# Fitting a minibinder to a winged helix protein

Any surface that mixes greasy side chains with charged ones poses a chemical problem. A binder has to cover the nonpolar parts closely, yet every polar group it buries loses water and needs a new partner. The site here was such a surface, on a winged helix DNA-binding domain-containing protein from Streptomyces sp. NBC_00344.

The target sequence: MPASAGPSGAGAVGELLHRYLAAHGPATVADFATWSGLGLPAVRTAWKELLRAGRIEPCRVGDLDEYALPAGSSRCPEPVGDVRLLPAYDNYLVGYADRRLSVEPEHEHVVRPGGGQISPTVVVDGLVRGVWRRDRTRAVALEPFDGDLGGAGAEALDAELRDISRFLAA

The starting binder, of 73 residues: HHYSDEEIKRMFRELEEAVRNDREKAIRLAREILKISRKNKEFKDKMGAFVLSSDLWAESEVLQRLAVELVKN

This is the structural model for those sequences.
Amino acid sequence: MPASAGPSGAGAVGELLHRYLAAHGPATVADFATWSGLGLPAVRTAWKELLRAGRIEPCRVGDLDEYALPAGSSRCPEPVGDVRLLPAYDNYLVGYADRRLSVEPEHEHVVRPGGGQISPTVVVDGLVRGVWRRDRTRAVALEPFDGDLGGAGAEALDAELRDISRFLAA
Amino acid sequence: HHYSDEEIKRMFRELEEAVRNDREKAIRLAREILKISRKNKEFKDKMGAFVLSSDLWAESEVLQRLAVELVKN
């Protein structure tokens, strides 16, 4: 049986990490370190220990494999080419639930430009792959970060474009 | 000062009630808990365990911030 490390030791960081992933996951080592303000060595140690103990499991988000969730979570995206077009929203005005968006750091500023604003996003298998906009009289224009949406199913994309167009027309 | 298990549990229940009903009181209680915890590792460890086990944790900034501080050395 694993020995208890107590709430303020290495075991306590692991318990905090587990709770963080339950509430805010899927997330990475870097995400937790930033959120908690804890040093990377302590975070990495706790992360490895939870993985070894089977308390968290790796979760692939898009084609990135650095994420995790608590063991047995159903929230890990399936890599099936799923596409979601999400409208812009304002966290402070929330009529929408806070969306847990996985965004690579280099694109964070585009997705979260400040003031609680969230850009209209294109999400493929749980990872933000771009943004979109609507011109005055035209359909949705997609702006992939990397020139394409990588992994998006063509049929899934077409369906989502139809759905968002109906939503915007209402 | 020695804090019995019952005193620690009672302080935690009071904190949880304040988290539900009186955010300013919850902040004051969290600050007092941190003050005690700087001087009393046994209290810190036991209170940390209570805070981390709370059903209110995921939706309470006060408990989340308190939990982070209680796990630091």
């Amino acid at each position: 049986m694993p020995a208890s490390a107590g709430p303020s030791g290495a075991g306590a960081v692991g318990e905090l990490l587990h709770r963080y992933l339950a509430a805010h996951g899927p997330a990475t080592v870097a995400d937790f370190a930033t959120w908690s303000g804890l040093g990377l060595p302590a975070v990495r140690t706790a992360w490895k220990e939870l993985l070894r103990a089977g308390r968290i499991e790796p979760c692939r988000v898009g084609d990135l494999d650095e994420y995790a969730l608590p063991a047995g979570s159903s929230r890990c995206p399936e890599p099936v080419g799923d596409v979601r077009l999400l409208p812009a929203y304002d966290n402070y005005l929330v009529g929408y639930a806070d969306r847990r968006l996985s965004v690579e750091p280099e694109h964070e500023h585009v997705v979260r430009p400040g003031g609680g604003q969230i850009s209209p996003t294109v999400v493929v298998d749980g990872l933000v792959r771009g943004v979109w906009r609507r011109d005055r009289t035209r359909a949705v224009a997609l702006e992939p970060f990397d020139g394409d949406l990588g992994g998006a199913g063509a049929e899934a994309l077409d369906a989502e474009l139809r759905d968002i167009s109906r939503f915007l027309a209402a | 000062h020695h804090y019995s298990d019952e005193e620690i549990k009672r302080m935690f229940r009071e904190l949880e009630e304040a988290v539900r009903n009186d955010r300013e009181k919850a902040i004051r209680l969290a600050r007092e808990i941190l003050k005690i915890s700087r001087k009393n590792k046994e209290f810190k460890d036991k209170m940390g365990a209570f805070v981390l086990s709370s059903d209110l944790w995921a939706e309470s900034e006060v408990l989340q911030r308190l939990a982070v501080e209680l796990v630091k050395n």

All the structures were computed, and every statement about binding is a prediction drawn from a modeled interface, with nothing measured.

At the start, the binder's third helix placed A49 against target P7 and L52 against target E15 and L16, while K41 hydrogen-bonded to target S8. Binder L52 and S54 made backbone hydrogen bonds to target R19, and the loop residue W57 lay against target R19, Y20 and W35. From the fourth helix, V68 met target L16, W35 and S36, and V71 met target A12 and L16. Each variant was built on the incumbent, the best design so far, and compared with it.

## R23→E

Reversing this charge on the binder's second helix left predicted affinity about the same. Neither arginine nor glutamate kept a lasting contact with the target, so although the binder shifted, there was apparently no interaction here to lose. The starting design remained the incumbent.

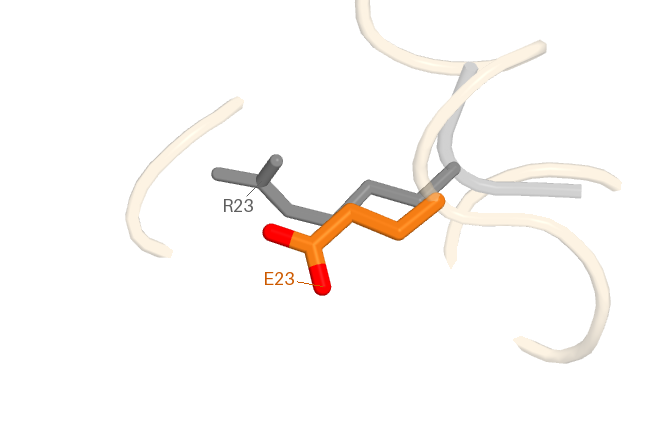
Binder R23→E is shown with the old side chain gray and the new one orange; target residues, blue in these close-ups, are too distant to appear here. Each close-up shows one of several predicted models, with close polar atoms joined by dashes; a bond that most other predictions lack is treated as absent in the text.

## K44→M, L52→I and S54→T

These substitutions, in the third helix and the following loop, were together predicted to weaken binding greatly. The variant could not be placed reliably on the target. Binder K44 had been free of it, but L52 and S54 had both bonded to target R19. Isoleucine and threonine branch close to the backbone and may have disturbed that arrangement, though no single substitution could be blamed. All were discarded.

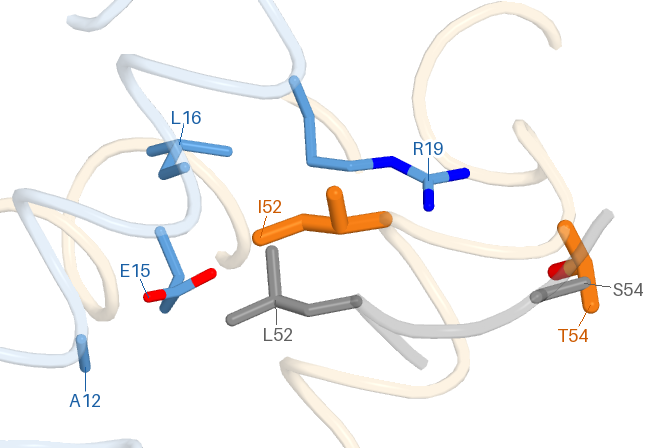
Binder L52→I and S54→T are laid onto the earlier pose, near target A12, E15, L16 and R19.

## K46→L, Q64→Y and N73→T

This set ranked far worse and was dropped. Again, no dependable binding arrangement emerged. Binder K46, in the third helix, and N73, at the chain's end, had held no contacts, while Q64, in the fourth helix, had grazed target H24 and W35. A tyrosine may have been too bulky there, but the combined change left that unproven.

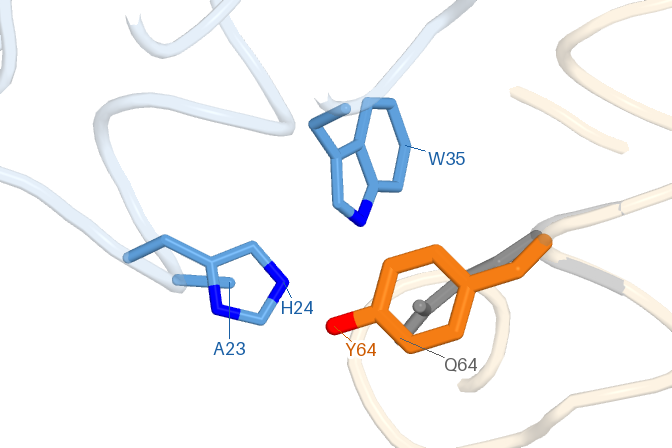
Binder Q64→Y is laid onto the earlier pose, beside target A23, H24 and W35.

## D45→E, G48→L and V62→L

Predicted affinity was higher with this combination, which became the incumbent. In the third helix, binder G48 had only brushed target P7, whereas leucine rested against target A12. Binder D45 had grazed target P7 and S8, but its replacement found no regular partner, and neither residue at position 62, in the fourth helix, engaged the target.

The binder also moved. Its L52 now leaned on target R19, and R65 and K72 hydrogen-bonded to the backbone of target W35 and S36, respectively. Replacing glycine with leucine adds nonpolar surface and generally steadies a helix, a plausible contribution, but the credit belonged to the set.

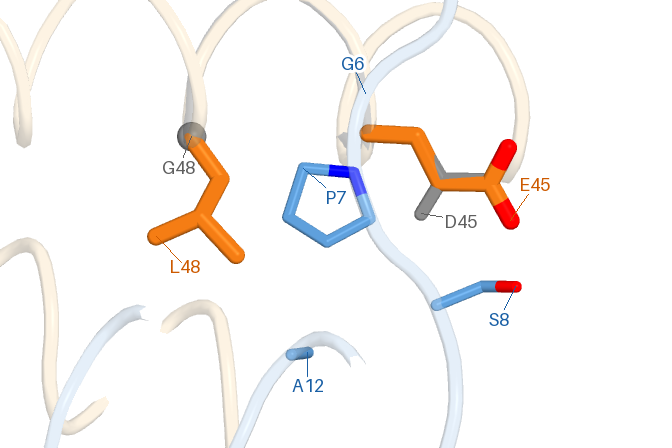
Binder D45→E and G48→L appear near target G6, P7, S8 and A12, with the old binder laid onto the new pose.

## L48→F

Enlarging the new leucine to phenylalanine made no appreciable difference to predicted binding. The binder shifted, and the ring met target A12 just as leucine had. A small alanine probably offered little extra surface for a larger partner. L48 stayed.

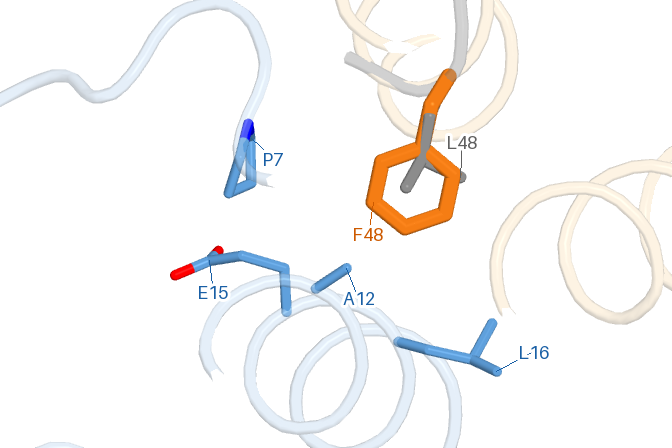
Binder L48→F is shown with target P7, A12, E15 and L16.

## I27→N, W57→E and A67→Y

A large destabilization of the complex was predicted for this variant, and it was rejected. Its placement on the target was uncertain. The binder's loop residue W57 had covered target R19, A23 and W35, and glutamate, though able to pair with arginine, could hardly replace that broad ring. Still, binder A67, in the fourth helix, had skimmed target L16 and might have lacked room for tyrosine. Even I27, which had no target contact from the second helix, could have mattered to the fold.

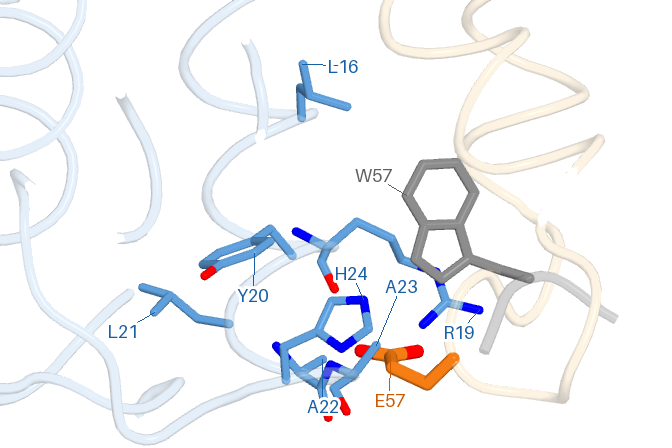
Binder W57→E is laid onto the earlier pose, with target L16 and the stretch from R19 to H24.

## A30→L

This substitution in the second helix was expected to reduce affinity. Neither side chain had a persistent target contact, yet binder R65 lost its hydrogen bond to the backbone of target W35. The added bulk may have nudged the binder's helices, although the contacts did not establish a cause. A30 was retained.

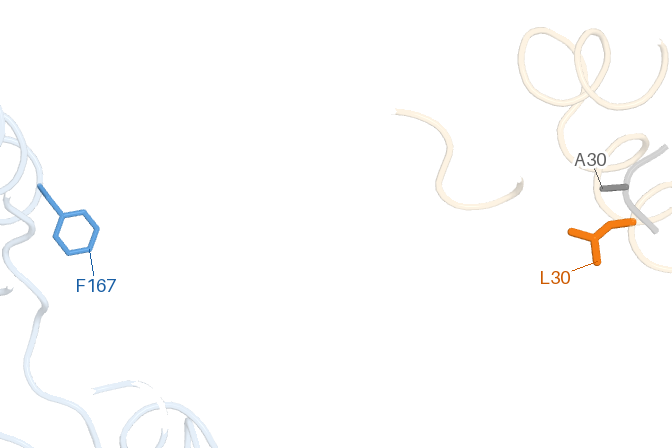
Binder A30→L is shown near target F167.

## E61→Y

Tyrosine at this position in the fourth helix was predicted to strengthen binding. The glutamate had made no lasting contact, whereas Y61 lay against target E160 and I164 and formed a backbone hydrogen bond with E160. Further contacts appeared along the same target helix: binder R23 bonded to the backbone of A159, binder I27 met R166, and binder L66 met F167.

The substitution removed a negative charge near an acidic stretch and supplied a ring able to cover nonpolar atoms. Either could have helped the binder engage this helix. The variant became the incumbent.

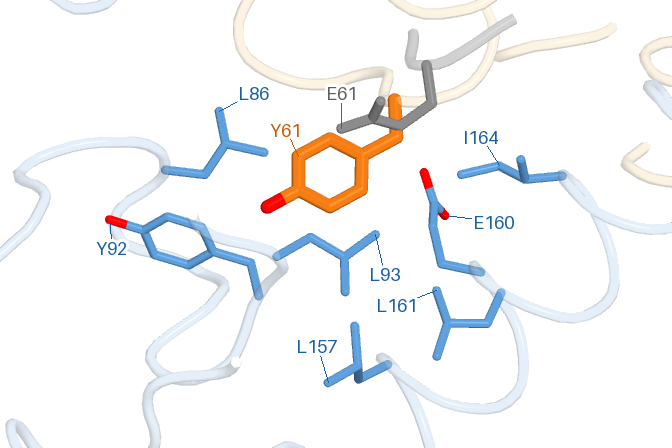
Binder E61→Y is shown among target residues including L157, E160, L161 and I164.

## R23→E, with Y61 present

On this background, the charge reversal lowered predicted affinity. Binder R23 had formed a salt bridge with target D163 as well as its bond to the A159 backbone, and glutamate kept neither. The binder moved, losing the salt bridge from E24 to target R166 and the contacts of I27 with target D163 and R166. A substitution that had been harmless now carried a cost, presumably because the arginine had acquired partners. R23 stayed.

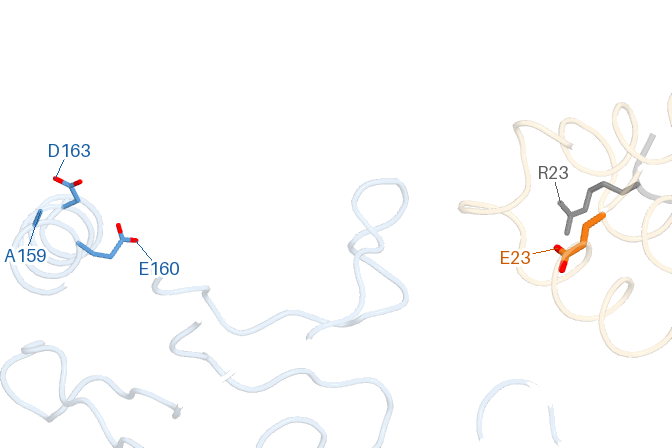
Binder R23→E is shown with target A159, E160 and D163.

## E59→D

Shortening this acidic loop residue left the ranking essentially unchanged. Neither version held on to the target, and the charge was preserved, so there was little reason to expect a difference. The incumbent kept E59.

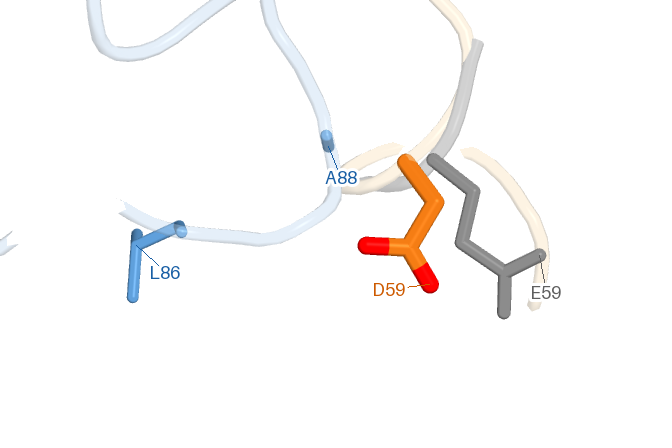
Binder E59→D is shown near target L86 and A88.

## R23→G

The glycine variant ranked worse and was set aside. Arginine's links to target A159 and D163 vanished, the binder shifted, and its E24 and I27 lost the same contacts as with glutamate. A new contact between binder L62 and target L93 did not make up for this. Since glycine carries no charge, the two results suggested that losing arginine's interactions was costly even without repulsion, though glycine may also have loosened the helix.

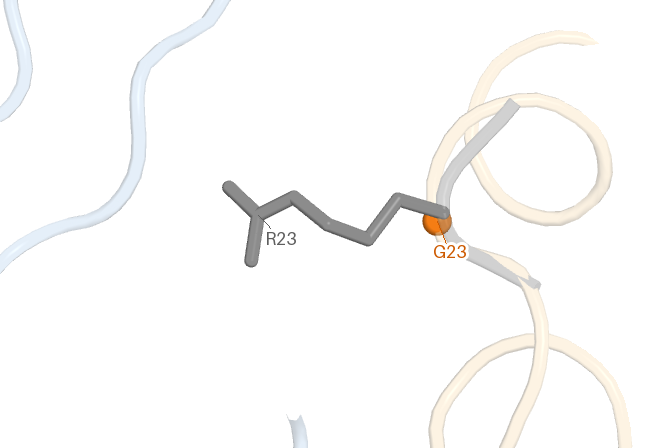
Binder R23→G is shown with the old binder laid onto the new pose and no target residue near enough to draw.

## R65→W

Predicted affinity fell steeply with this fourth-helix substitution. Binder R65 had done two jobs, hydrogen-bonding to the backbone of target W35 while lying against target I164 and F167. Tryptophan instead met target Y96 in a displaced complex. Binder I27 reached target Y92, but R23 lost its links to target A159 and D163, and E24 its salt bridge to target R166. A rigid ring apparently could not reproduce arginine's flexible stem and polar tip, so R65 remained.

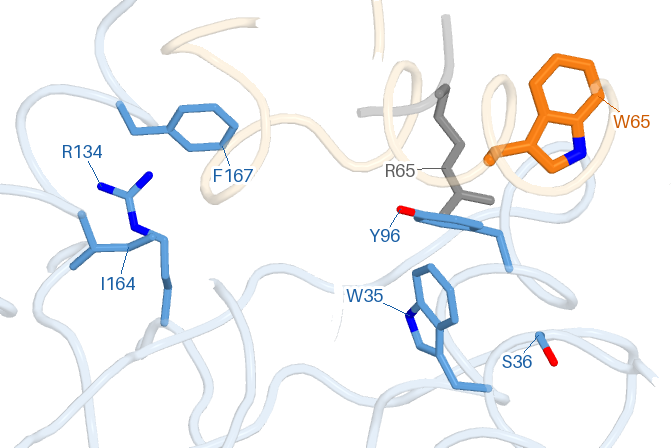
Binder R65→W is shown with target residues including W35, Y96, I164 and F167.

## V68→L

This modest enlargement in the fourth helix was predicted to destabilize the complex. Valine had nestled against target L16, W35 and S36, whereas leucine kept only S36 and reached toward L38. The hydrogen bonds of binder Y61, R65 and K72 to target E160, W35 and S36 were lost. R65 bonded instead to the backbone of target R138, bringing like charges close together. The longer side chain seemed to fit poorly, and V68 was kept.

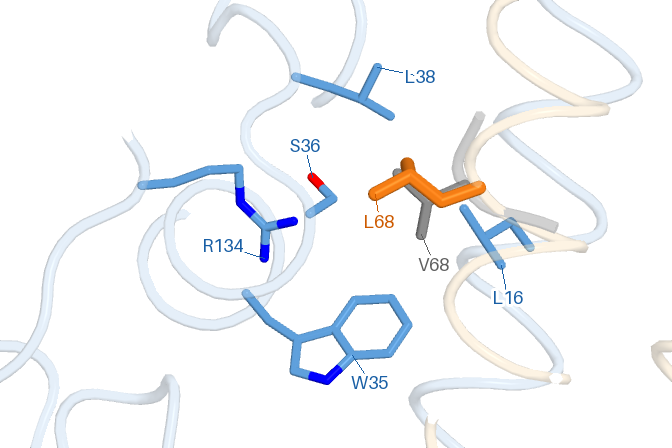
Binder V68→L is shown with target L16, W35, S36, L38 and R134.

## A58→V

Valine in this loop was expected to enhance affinity. Alanine had made no regular contact, but the larger side chain reached target A23. Nearby, binder W57 gained a hydrogen bond to the backbone of target R19, while S54 lost its backbone bond to that residue. The added methyl groups probably filled a small nonpolar gap as the loop adjusted. This variant took over as the incumbent.

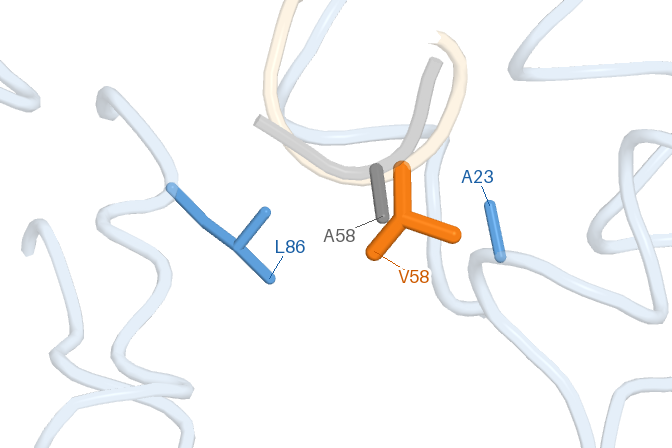
Binder A58→V is shown with target A23 and L86.

## R65→Y

Tyrosine here ranked far worse and was not adopted. It preserved arginine's contacts with target I164 and F167, but neither touched W35 nor bonded to its backbone. Binder W57 gained contact with target W35, while binder R31 lost a bond to the backbone of target A169 and E45 lost contact with target S8. Even relieving the like-charge approach of binder R23 to target R166 did not compensate. Both aromatic replacements had thus lost the W35 backbone bond, suggesting that nonpolar contact alone was insufficient here.

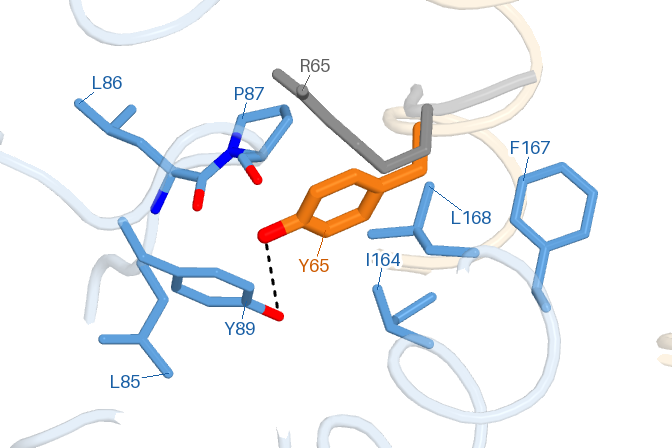
Binder R65→Y is shown with target residues including Y89, I164, F167 and L168.

## The resulting design

The best design overall carried D45→E, G48→L, A58→V, E61→Y and V62→L. It ranked far better than the start, with a confidently modeled interface.

Its sequence: HHYSDEEIKRMFRELEEAVRNDREKAIRLAREILKISRKNKEFKEKMLAFVLSSDLWVESYLLQRLAVELVKN

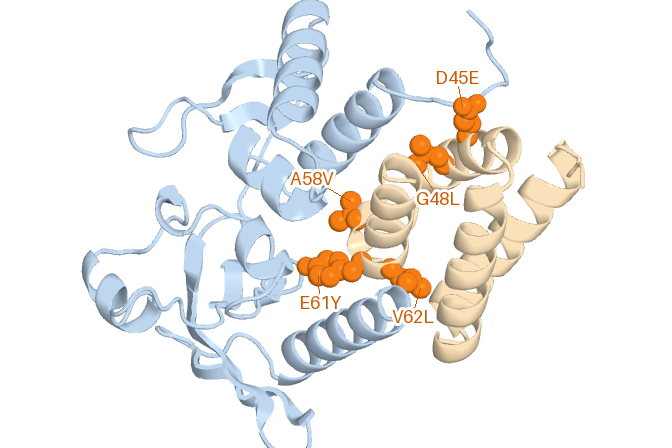
The whole complex is shown with the target pale blue, the binder pale orange and the side chains that differ from the start as orange spheres.

## What the target wanted

The predictions favored a binder that spanned two regions. Around target L16, R19, A23 and W35, they favored closely fitted nonpolar side chains: a compact valine at binder position 68 and a valine at 58. Leucine and phenylalanine served equally at 48. Binder L52 and W57 also carried contacts, but were changed only in combinations, so their individual importance remained uncertain.

Along the target helix from E160 to F167, the predictions favored tyrosine over glutamate at binder position 61, and arginine at 23 to pair with target D163. Binder E24 paired with target R166, while I27, A30, L34, L62 and L66 gathered around target F167. Binder R65 joined the two regions, with nonpolar contacts to target I164 and F167 and a hydrogen bond to the W35 backbone.

The changes to avoid, by these predictions, were aromatic rings at 65, leucine at 30 or 68, and removal of R23 once it had a partner.